Mutating a minibinder against a carboxymuconolactone decarboxylase-like protein

The starting design is a helical minibinder of 82 residues that lays its first helix across a mostly helical surface of its target, a carboxymuconolactone decarboxylase-like domain-containing protein. None of these binders has been made or tested; structures and outcomes alike are computed.

Target sequence: MSARLDYAAVAPGAIKAQYGVHVYLEGCGLSMTLQELIFLRVSQINGCAYCLDMHAKALRKDGEGQQRLDAVAGWREAHGLFSARERAALAWAEALTLVADTRQVADSIYDEVKAQFSDRELVDLTLAICSINSWNRLAVGFARGPEPDEQSRKAAA

Starting binder: GKKELIRWSIYVLYLLNYFGYEDYARELEKIENEVDDGNDSDKADARRFLKFAERFVKENKDEDVNKHARKMVKKYEDYLKQ

Predicted starting complex, target first:
Amino acid sequence: MSARLDYAAVAPGAIKAQYGVHVYLEGCGLSMTLQELIFLRVSQINGCAYCLDMHAKALRKDGEGQQRLDAVAGWREAHGLFSARERAALAWAEALTLVADTRQVADSIYDEVKAQFSDRELVDLTLAICSINSWNRLAVGFARGPEPDEQSRKAAA
Amino acid sequence: GKKELIRWSIYVLYLLNYFGYEDYARELEKIENEVDDGNDSDKADARRFLKFAERFVKENKDEDVNKHARKMVKKYEDYLKQ
Repeated sequence: MSARLDYAAVAPGAIKAQYGVHVYLEGCGLSMTLQELIFLRVSQINGCAYCLDMHAKALRKDGEGQQRLDAVAGWREAHGLFSARERAALAWAEALTLVADTRQVADSIYDEVKAQFSDRELVDLTLAICSINSWNRLAVGFARGPEPDEQSRKAAA
Repeated sequence: GKKELIRWSIYVLYLLNYFGYEDYARELEKIENEVDDGNDSDKADARRFLKFAERFVKENKDEDVNKHARKMVKKYEDYLKQ
């Protein structure tokens, strides 16, 4: 539940517009696993606890090993855990998430992602990165956090 | 299989969470966990997810949201016809 505005109740039309992007991405041909890894990593960078919880759960339920989830923040050093395609996508996601700080994207990052993705796939990947950044900003901006499970609630008490 | 059914429920869960249907989202997550941990047949599991999605569509009044939920209803229905 949001600690500030309940943005989905206040402006459902805005959520419908943003959700339309999600619907496109479901059918775009990029695997669910790839998209969820991107969603998880971007949510880590932006500090969105609500989105971290949601996407980590989705990856585990889709059968991803816990080691990959645990190591995704350190993907550069996680040798043998992420494919060349996944590593290129993660680098692209980080660069675009931090673009307000860096004001550019290095040619080497673009060259690597271009080598792994078709033109259509690269635009779709970029849209996925934009989409998760938007969802992160809604949740963080309006202070929407995950509902703690009983074990976590007890541990934090 | 069971993995496919859970994957479709993940998409329904995104719909529920993004639109703020928190009670429905909590209920679906419980169903997912029970399916993931249980040993019911795949068709029994599919019927659980279908029944949940059908109830949501019947109770929810936002037709734009229901249009998306109906796509998932159809996936479970088609699975059960196999």

Along the binder's helix 1, Ile6, Arg7 and Ile10 cover the area around target Met32 and Lys61, while Tyr14, Asn17 and Tyr18 gather around target Met54. Helix 2 adds polar contacts on one flank, and helix 4 reaches target Lys16 and Tyr19 on the other. Each step mutates the best design so far, called the incumbent. Residues belong to the binder unless marked as the target's.

1. Glu22Lys/Glu29Asp changes helix 2, where Glu22 touches target Met1 and pairs with target Arg144, and Glu29 pairs with target Lys57. Is the binder predicted to attach better afterward? Result: No, about as before, so the starting design stays. Lys22 keeps the Met1 contact but loses its salt bridge, while the shorter Asp29 still reaches target Lys57. The bridge to target Arg144 appears dispensable.

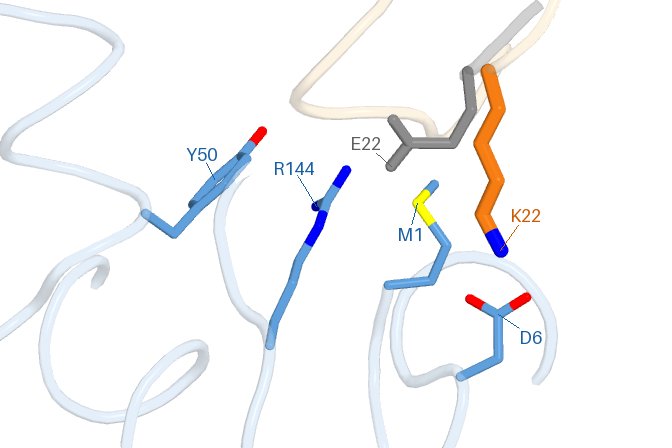
Glu22Lys beside target Met1, Tyr50 and Arg144, with the old side chain gray, the new one orange and target residues blue. Only one of the repeated predictions is pictured each time, with dashes for its possible hydrogen bonds; the text counts only contacts that most of the models share.

2. Glu32Gln removes a charge from a helix 2 residue that only grazes target Lys61. Relative to the incumbent, is this a tighter or a looser binder? Result: Much looser, by prediction. The variant cannot be placed reliably on the target. So faint a contact does not explain so large a loss, though attraction to the nearby lysine may contribute.

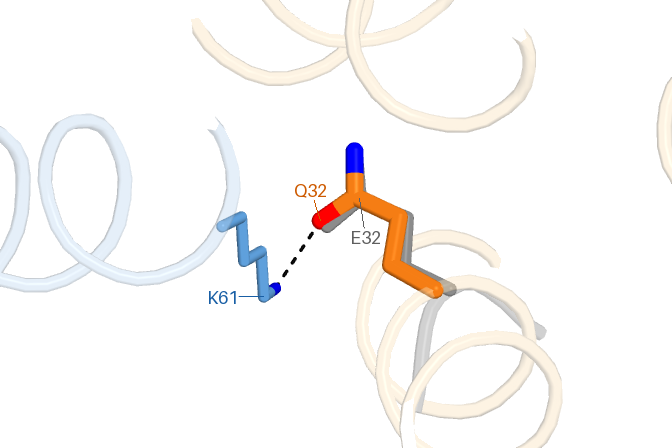
Glu32Gln near target Lys61.

3. Tyr14His replaces a helix 1 ring that rests against target His22, Met54 and His55 and hydrogen-bonds to target Glu36. Would you label it a gain, a loss or neutral for binding? Result: A predicted gain, and the new incumbent. His14 keeps the hydrogen bond and the contact with target Met54. Since it touches less yet fares better, a smaller polar ring may meet the acid with less crowding.

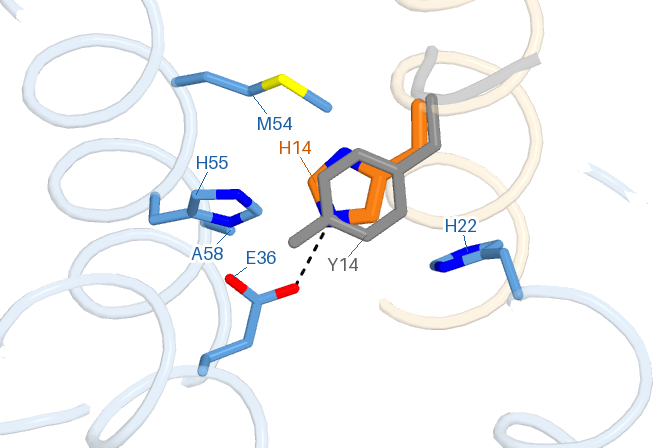
Tyr14His among target His22, Glu36, Met54 and His55.

4. Asn33Glu/Asp62Tyr alters a helix 2 residue hydrogen-bonded to target Lys61 and a loop residue salt-bridged to target Lys16. Is it likely to harm binding? Result: Yes, the predicted harm is large. No dependable binding arrangement emerges. Trading the loop's acid for a bulky, neutral ring is a plausible cause, but neither mutation is tried alone.

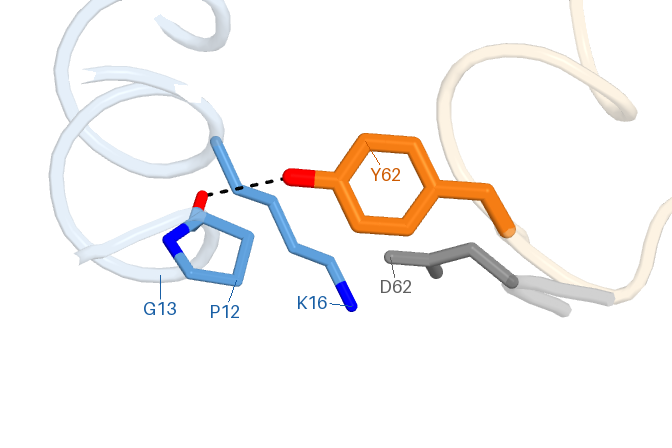
The binder's Asp62Tyr near target Pro12, Gly13 and Lys16.

5. Tyr18Phe takes the hydroxyl off a helix 1 ring nestled among target Tyr19, His22, Met54 and Trp135. Does the modelled binder attach better than before? Result: No, about the same, and the mutation is set aside. Phe18 keeps the same neighbors, which suggests that this largely aromatic pocket values the ring and has little use for the hydroxyl.

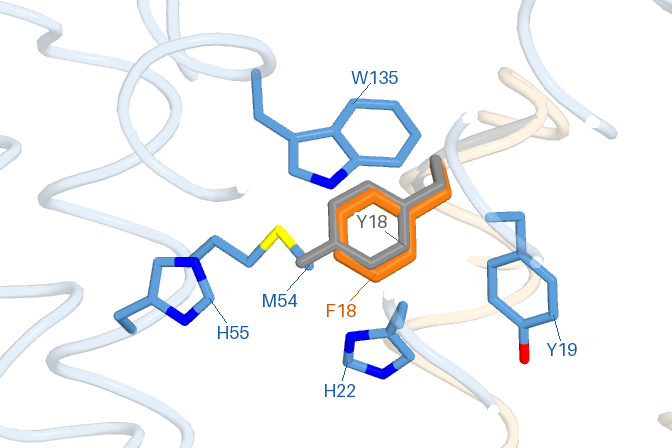
Tyr18Phe among target Tyr19, His22, Met54 and Trp135.

6. His68Ile puts a branched hydrocarbon on helix 4, where histidine leans on target Tyr19. Is the variant tighter or looser than the incumbent? Result: Neither; predicted affinity roughly matches, so His68 stays. Ile68 touches target Tyr19 and Val23, and Tyr11 picks up target Met32. Extra contacts do not necessarily make a better design.

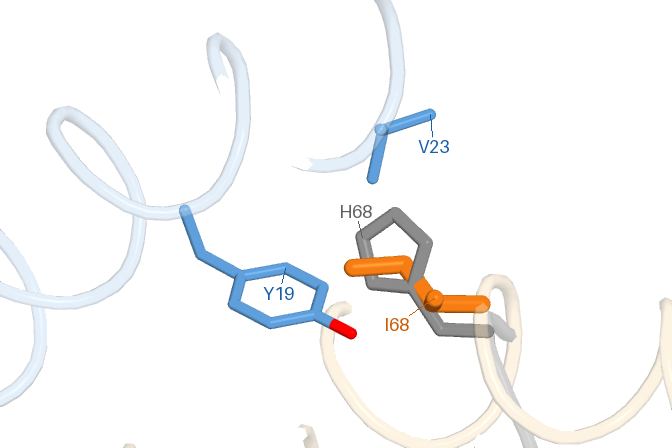
His68Ile beside target Tyr19 and Val23.

7. Ile10Val/Phe19Val shrinks two helix 1 residues: Ile10 lies against target Met32, Lys61 and Asp62, and Phe19 against target Ile15, Lys16 and Tyr19. Is that a gain, a loss or neutral? Result: A predicted loss. Val10 touches target Met32 and Ala58, and Val19 reaches only target Tyr19. Lys3 and Tyr11 gain contacts, while Tyr18 and Glu29 lose some packing. The valines probably leave space unfilled, though their shares of the loss are unknown.

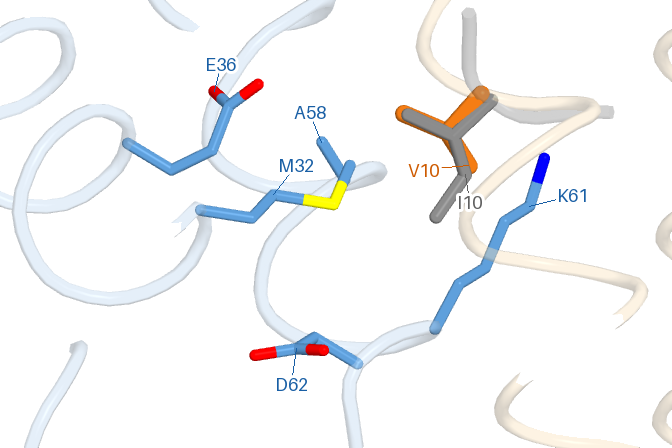
Ile10Val among target Met32, Ala58, Lys61 and Asp62.

8. Phe19Asp/Glu22Pro replaces that same phenylalanine along with Glu22, which contacts target Met1 and Arg144. Is harm to binding likely? Result: Yes, severe harm is predicted. The binder finds no convincing position. Aspartate would bring charge into a greasy contact, and proline could disturb helix 2, so either might be responsible.

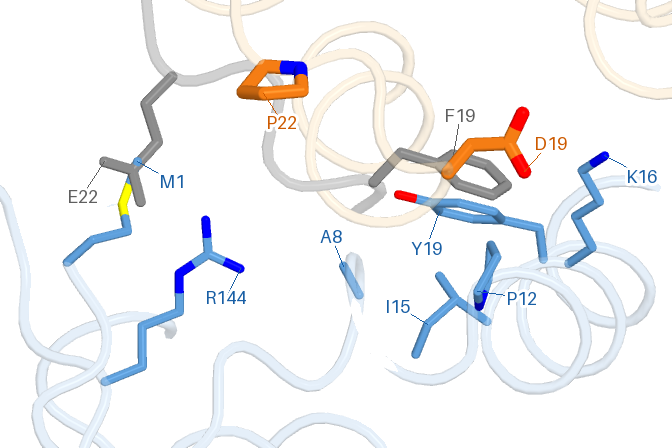
Phe19Asp/Glu22Pro with target Met1, Ile15, Lys16, Tyr19 and Arg144.

9. Arg7Asn/His14Leu changes helix 1, where Arg7 lies on target Met32 and pairs with target Asp62, and His14 touches target Met54 and bonds to target Glu36. Should the binder attach better now? Result: No, it is expected to attach far less well. Its placement becomes uncertain. Asparagine cannot form a salt bridge, nor leucine a side-chain hydrogen bond, so the cost may come from leaving either target acid without its partner.

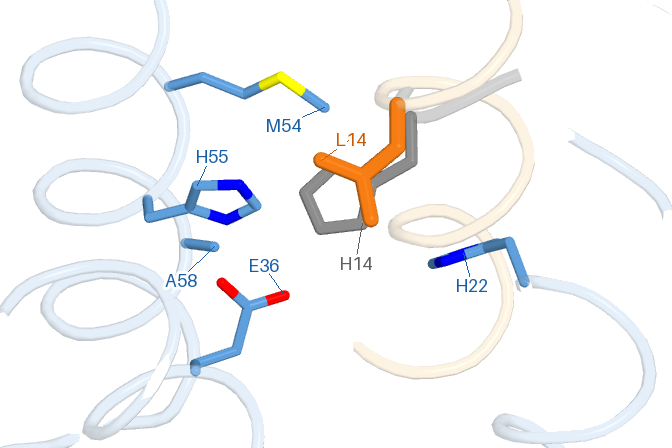
His14Leu, laid onto the earlier design's pose, with target His22, Glu36, Met54 and His55.

10. Tyr18Leu/Gly20Ile swaps the ring beside target Tyr19 and Trp135, plus a loop glycine that just brushes target Ala8 and Arg144. Is the variant tighter or looser than the incumbent? Result: Far looser in the prediction, with no trustworthy complex. Leucine may fill the pocket poorly, or the turn after helix 1 may need a backbone shape that only glycine adopts easily.

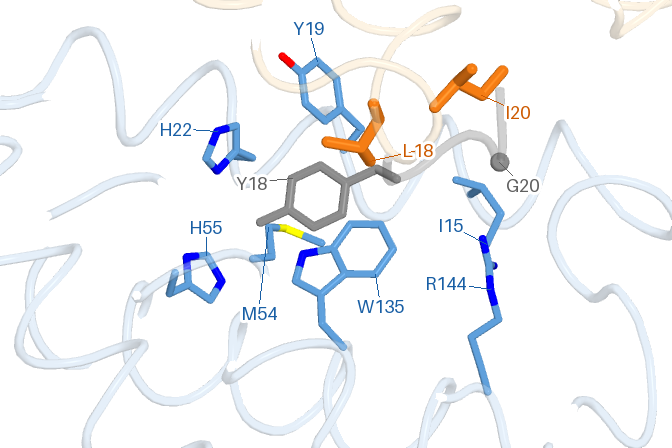
Tyr18Leu/Gly20Ile with target Tyr19, His22, Met54, Trp135 and Arg144.

11. Glu29Asp/Met72Tyr shortens the acid paired with target Lys57 and replaces a helix 4 methionine that has no lasting hold on the target. Which label fits: gain, loss or neutral? Result: A computed gain, and both mutations join the incumbent. Asp29 bridges target Lys57 and Lys61, and Tyr72 hydrogen-bonds to target Glu26. Arg7 and Tyr11 also add packing. Glu29Asp was part of the tie in step 1, which hints that the tyrosine's long polar reach helps, but no variant isolates it.

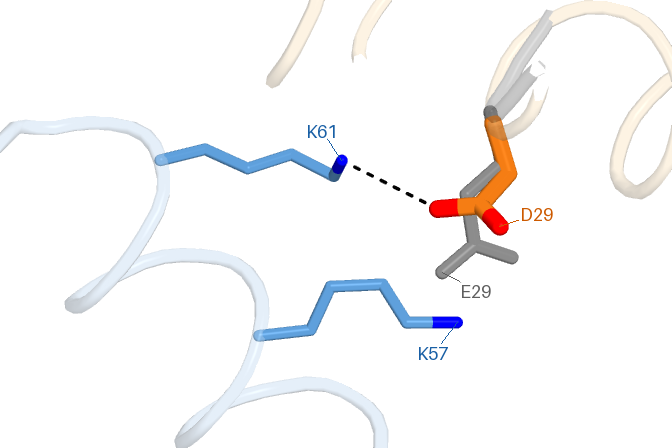
Glu29Asp beside target Lys57 and Lys61.

12. Leu13Lys/Phe19Leu changes a helix 1 leucine that skims target Lys57, and the ring on target Ile15, Lys16 and Tyr19. Is it likely to be harmful? Result: No, it is predicted to be neutral, and the incumbent stands. Leu19 keeps the ring's partners, as valine did not, so sufficient hydrophobic reach may be what counts. Lys13 makes no stable contact and Asp29 leaves target Lys57, while Asp36 pairs with target Lys61 and His68 meets target Val23.

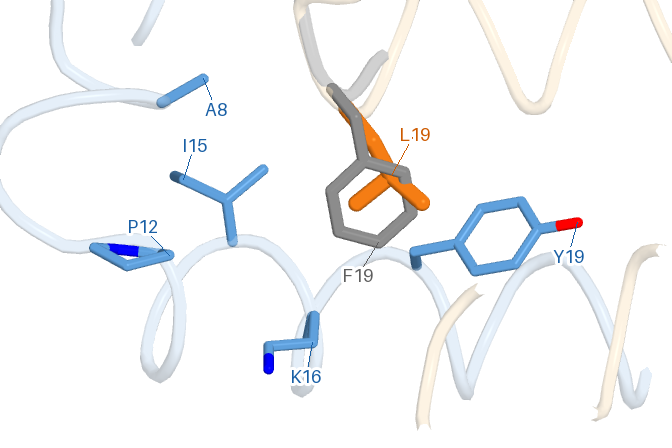
Phe19Leu against target Ile15, Lys16 and Tyr19.

13. Asn17Gln/Tyr18Phe again trims the pocket tyrosine, and lengthens its neighbor, which touches target Tyr50 and Met54 and hydrogen-bonds to the former. Is attachment predicted to improve? Result: No, it stays about level, and neither mutation is kept. Phe18 holds its contacts. Gln17 retains the packing and a backbone hydrogen bond with target Arg144 but drops the bond to target Tyr50, and Glu22 loses its bond to the backbone of target Met1. Neither lost bond seems essential.

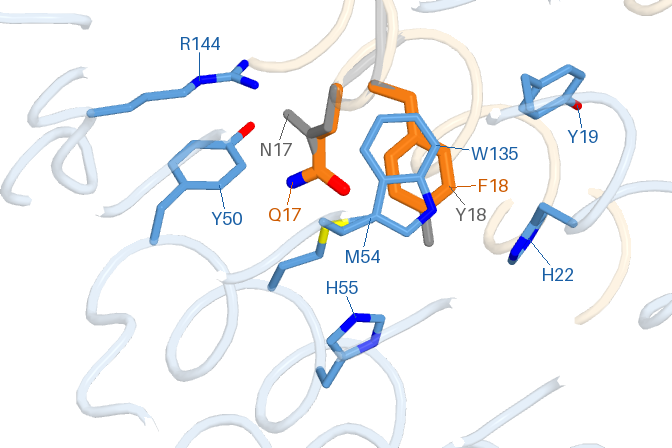
Asn17Gln/Tyr18Phe with target Tyr19, Tyr50, Met54, Trp135 and Arg144.

14. Leu15Ile/Gly20Leu reshapes a helix 1 residue resting on target Tyr19 and enlarges the loop glycine near target Ala8 and Arg144. Does it bind more tightly or more loosely than the incumbent? Result: Much more loosely, as modelled. No reliable fit is found. As in step 10, a large loss accompanies a bulky replacement for Gly20, which casts suspicion on the loop without clearing Leu15Ile.

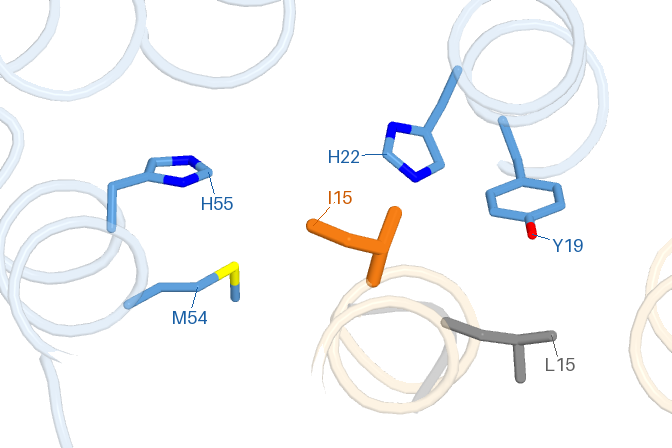
Leu15Ile near target Tyr19, His22, Met54 and His55.

15. Ile6Trp/Ile10Asn replaces two helix 1 isoleucines that touch target Lys61, with Ile10 also covering target Met32, Ala58 and Asp62. Do you call it a gain, a loss or neutral? Result: A predicted loss. Trp6 still meets the lysine, but Asn10 keeps only target Met32 and Ala58, and Asp29 loses its packing against target Lys57. The retreat at position 10 echoes step 7 and suggests that isoleucine's greasy bulk matters, although tryptophan may also cost something.

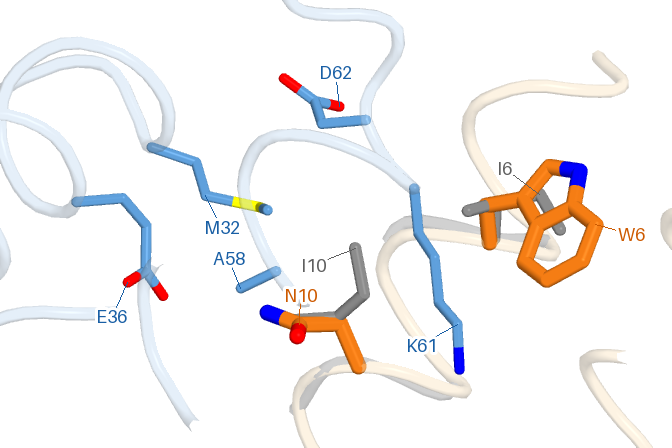
Ile6Trp/Ile10Asn with target Met32, Ala58, Lys61 and Asp62.

16. Leu13Gln/Asp64Gln changes the leucine at the fringe of target Lys57 and a helix 4 acid salt-bridged to target Lys16. Is binding likely to suffer? Result: No, the expected effect is neutral, and the incumbent remains. Gln64 hydrogen-bonds to the same lysine, apparently an adequate substitute. Gln13 has no persistent partner, His14 gains target His22, and Asp29 lets go of target Lys57.

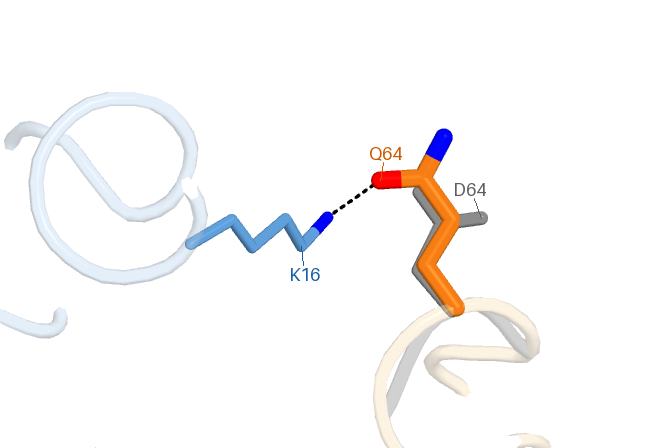
Asp64Gln beside target Lys16.

17. Ile6Met/Asp36Leu changes the isoleucine on target Lys61 and a helix 2 acid with no regular target contact. Does the binder attach better than before? Result: Yes, it is predicted to attach better and becomes the incumbent. Met6 and Leu36 both press against target Lys61, while Asn33 loses its hydrogen bond there and Asp29 its packing on target Lys57. Lysine has a long hydrocarbon stem, and covering it may explain the gain, which belongs to the pair.

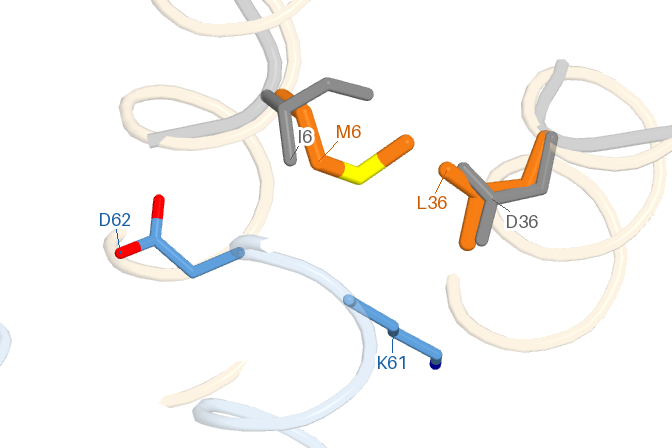
Ile6Met/Asp36Leu beside target Lys61 and Asp62.

The best design overall is that of step 17. It carries Ile6Met/Tyr14His/Glu29Asp/Asp36Leu/Met72Tyr, has a confidently modelled interface, and is predicted to bind far better than the start.

Final binder: GKKELMRWSIYVLHLLNYFGYEDYARELDKIENEVLDGNDSDKADARRFLKFAERFVKENKDEDVNKHARKYVKKYEDYLKQ

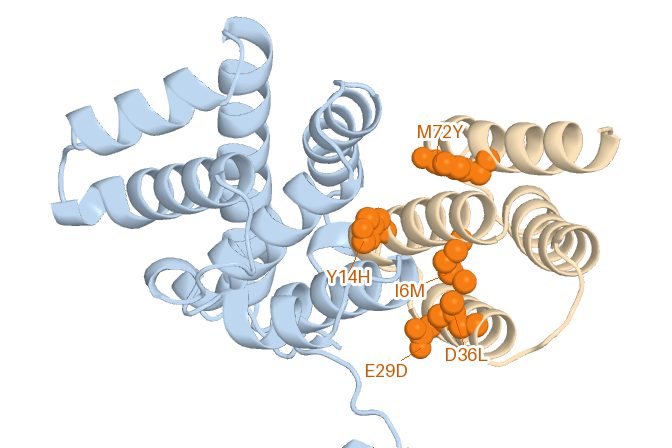
The final complex, with the target pale blue, the binder pale orange and the side chains that differ from the start as orange spheres.

The predictions favor an interface carried by helix 1. Position 14 does best with histidine facing target Glu36, the only improvement traced to a single mutation. Position 18 suits an aromatic ring, tyrosine or phenylalanine, and position 19 a hydrophobic residue with the reach of leucine or phenylalanine. The better designs also keep Ile10 against target Met32 and Arg7 paired with target Asp62.

On the flanks, the predictions favor surrounding target Lys61, with hydrophobic residues at 6 and 36 for its stem and acids at 29 and 32 for its charge. They also favor Tyr72 reaching target Glu26 and the binder's Asp62 facing target Lys16. Positions 13, 17, 64 and 68 tolerate the replacements tried.

The clearest change to avoid is neutralizing Glu32. On the weaker evidence of paired mutations, the predictions also disfavor bulk at Gly20, small or polar residues at 10 and 19, leucine at 14 or 18, proline at 22, and removing the charges at binder positions 7 and 62.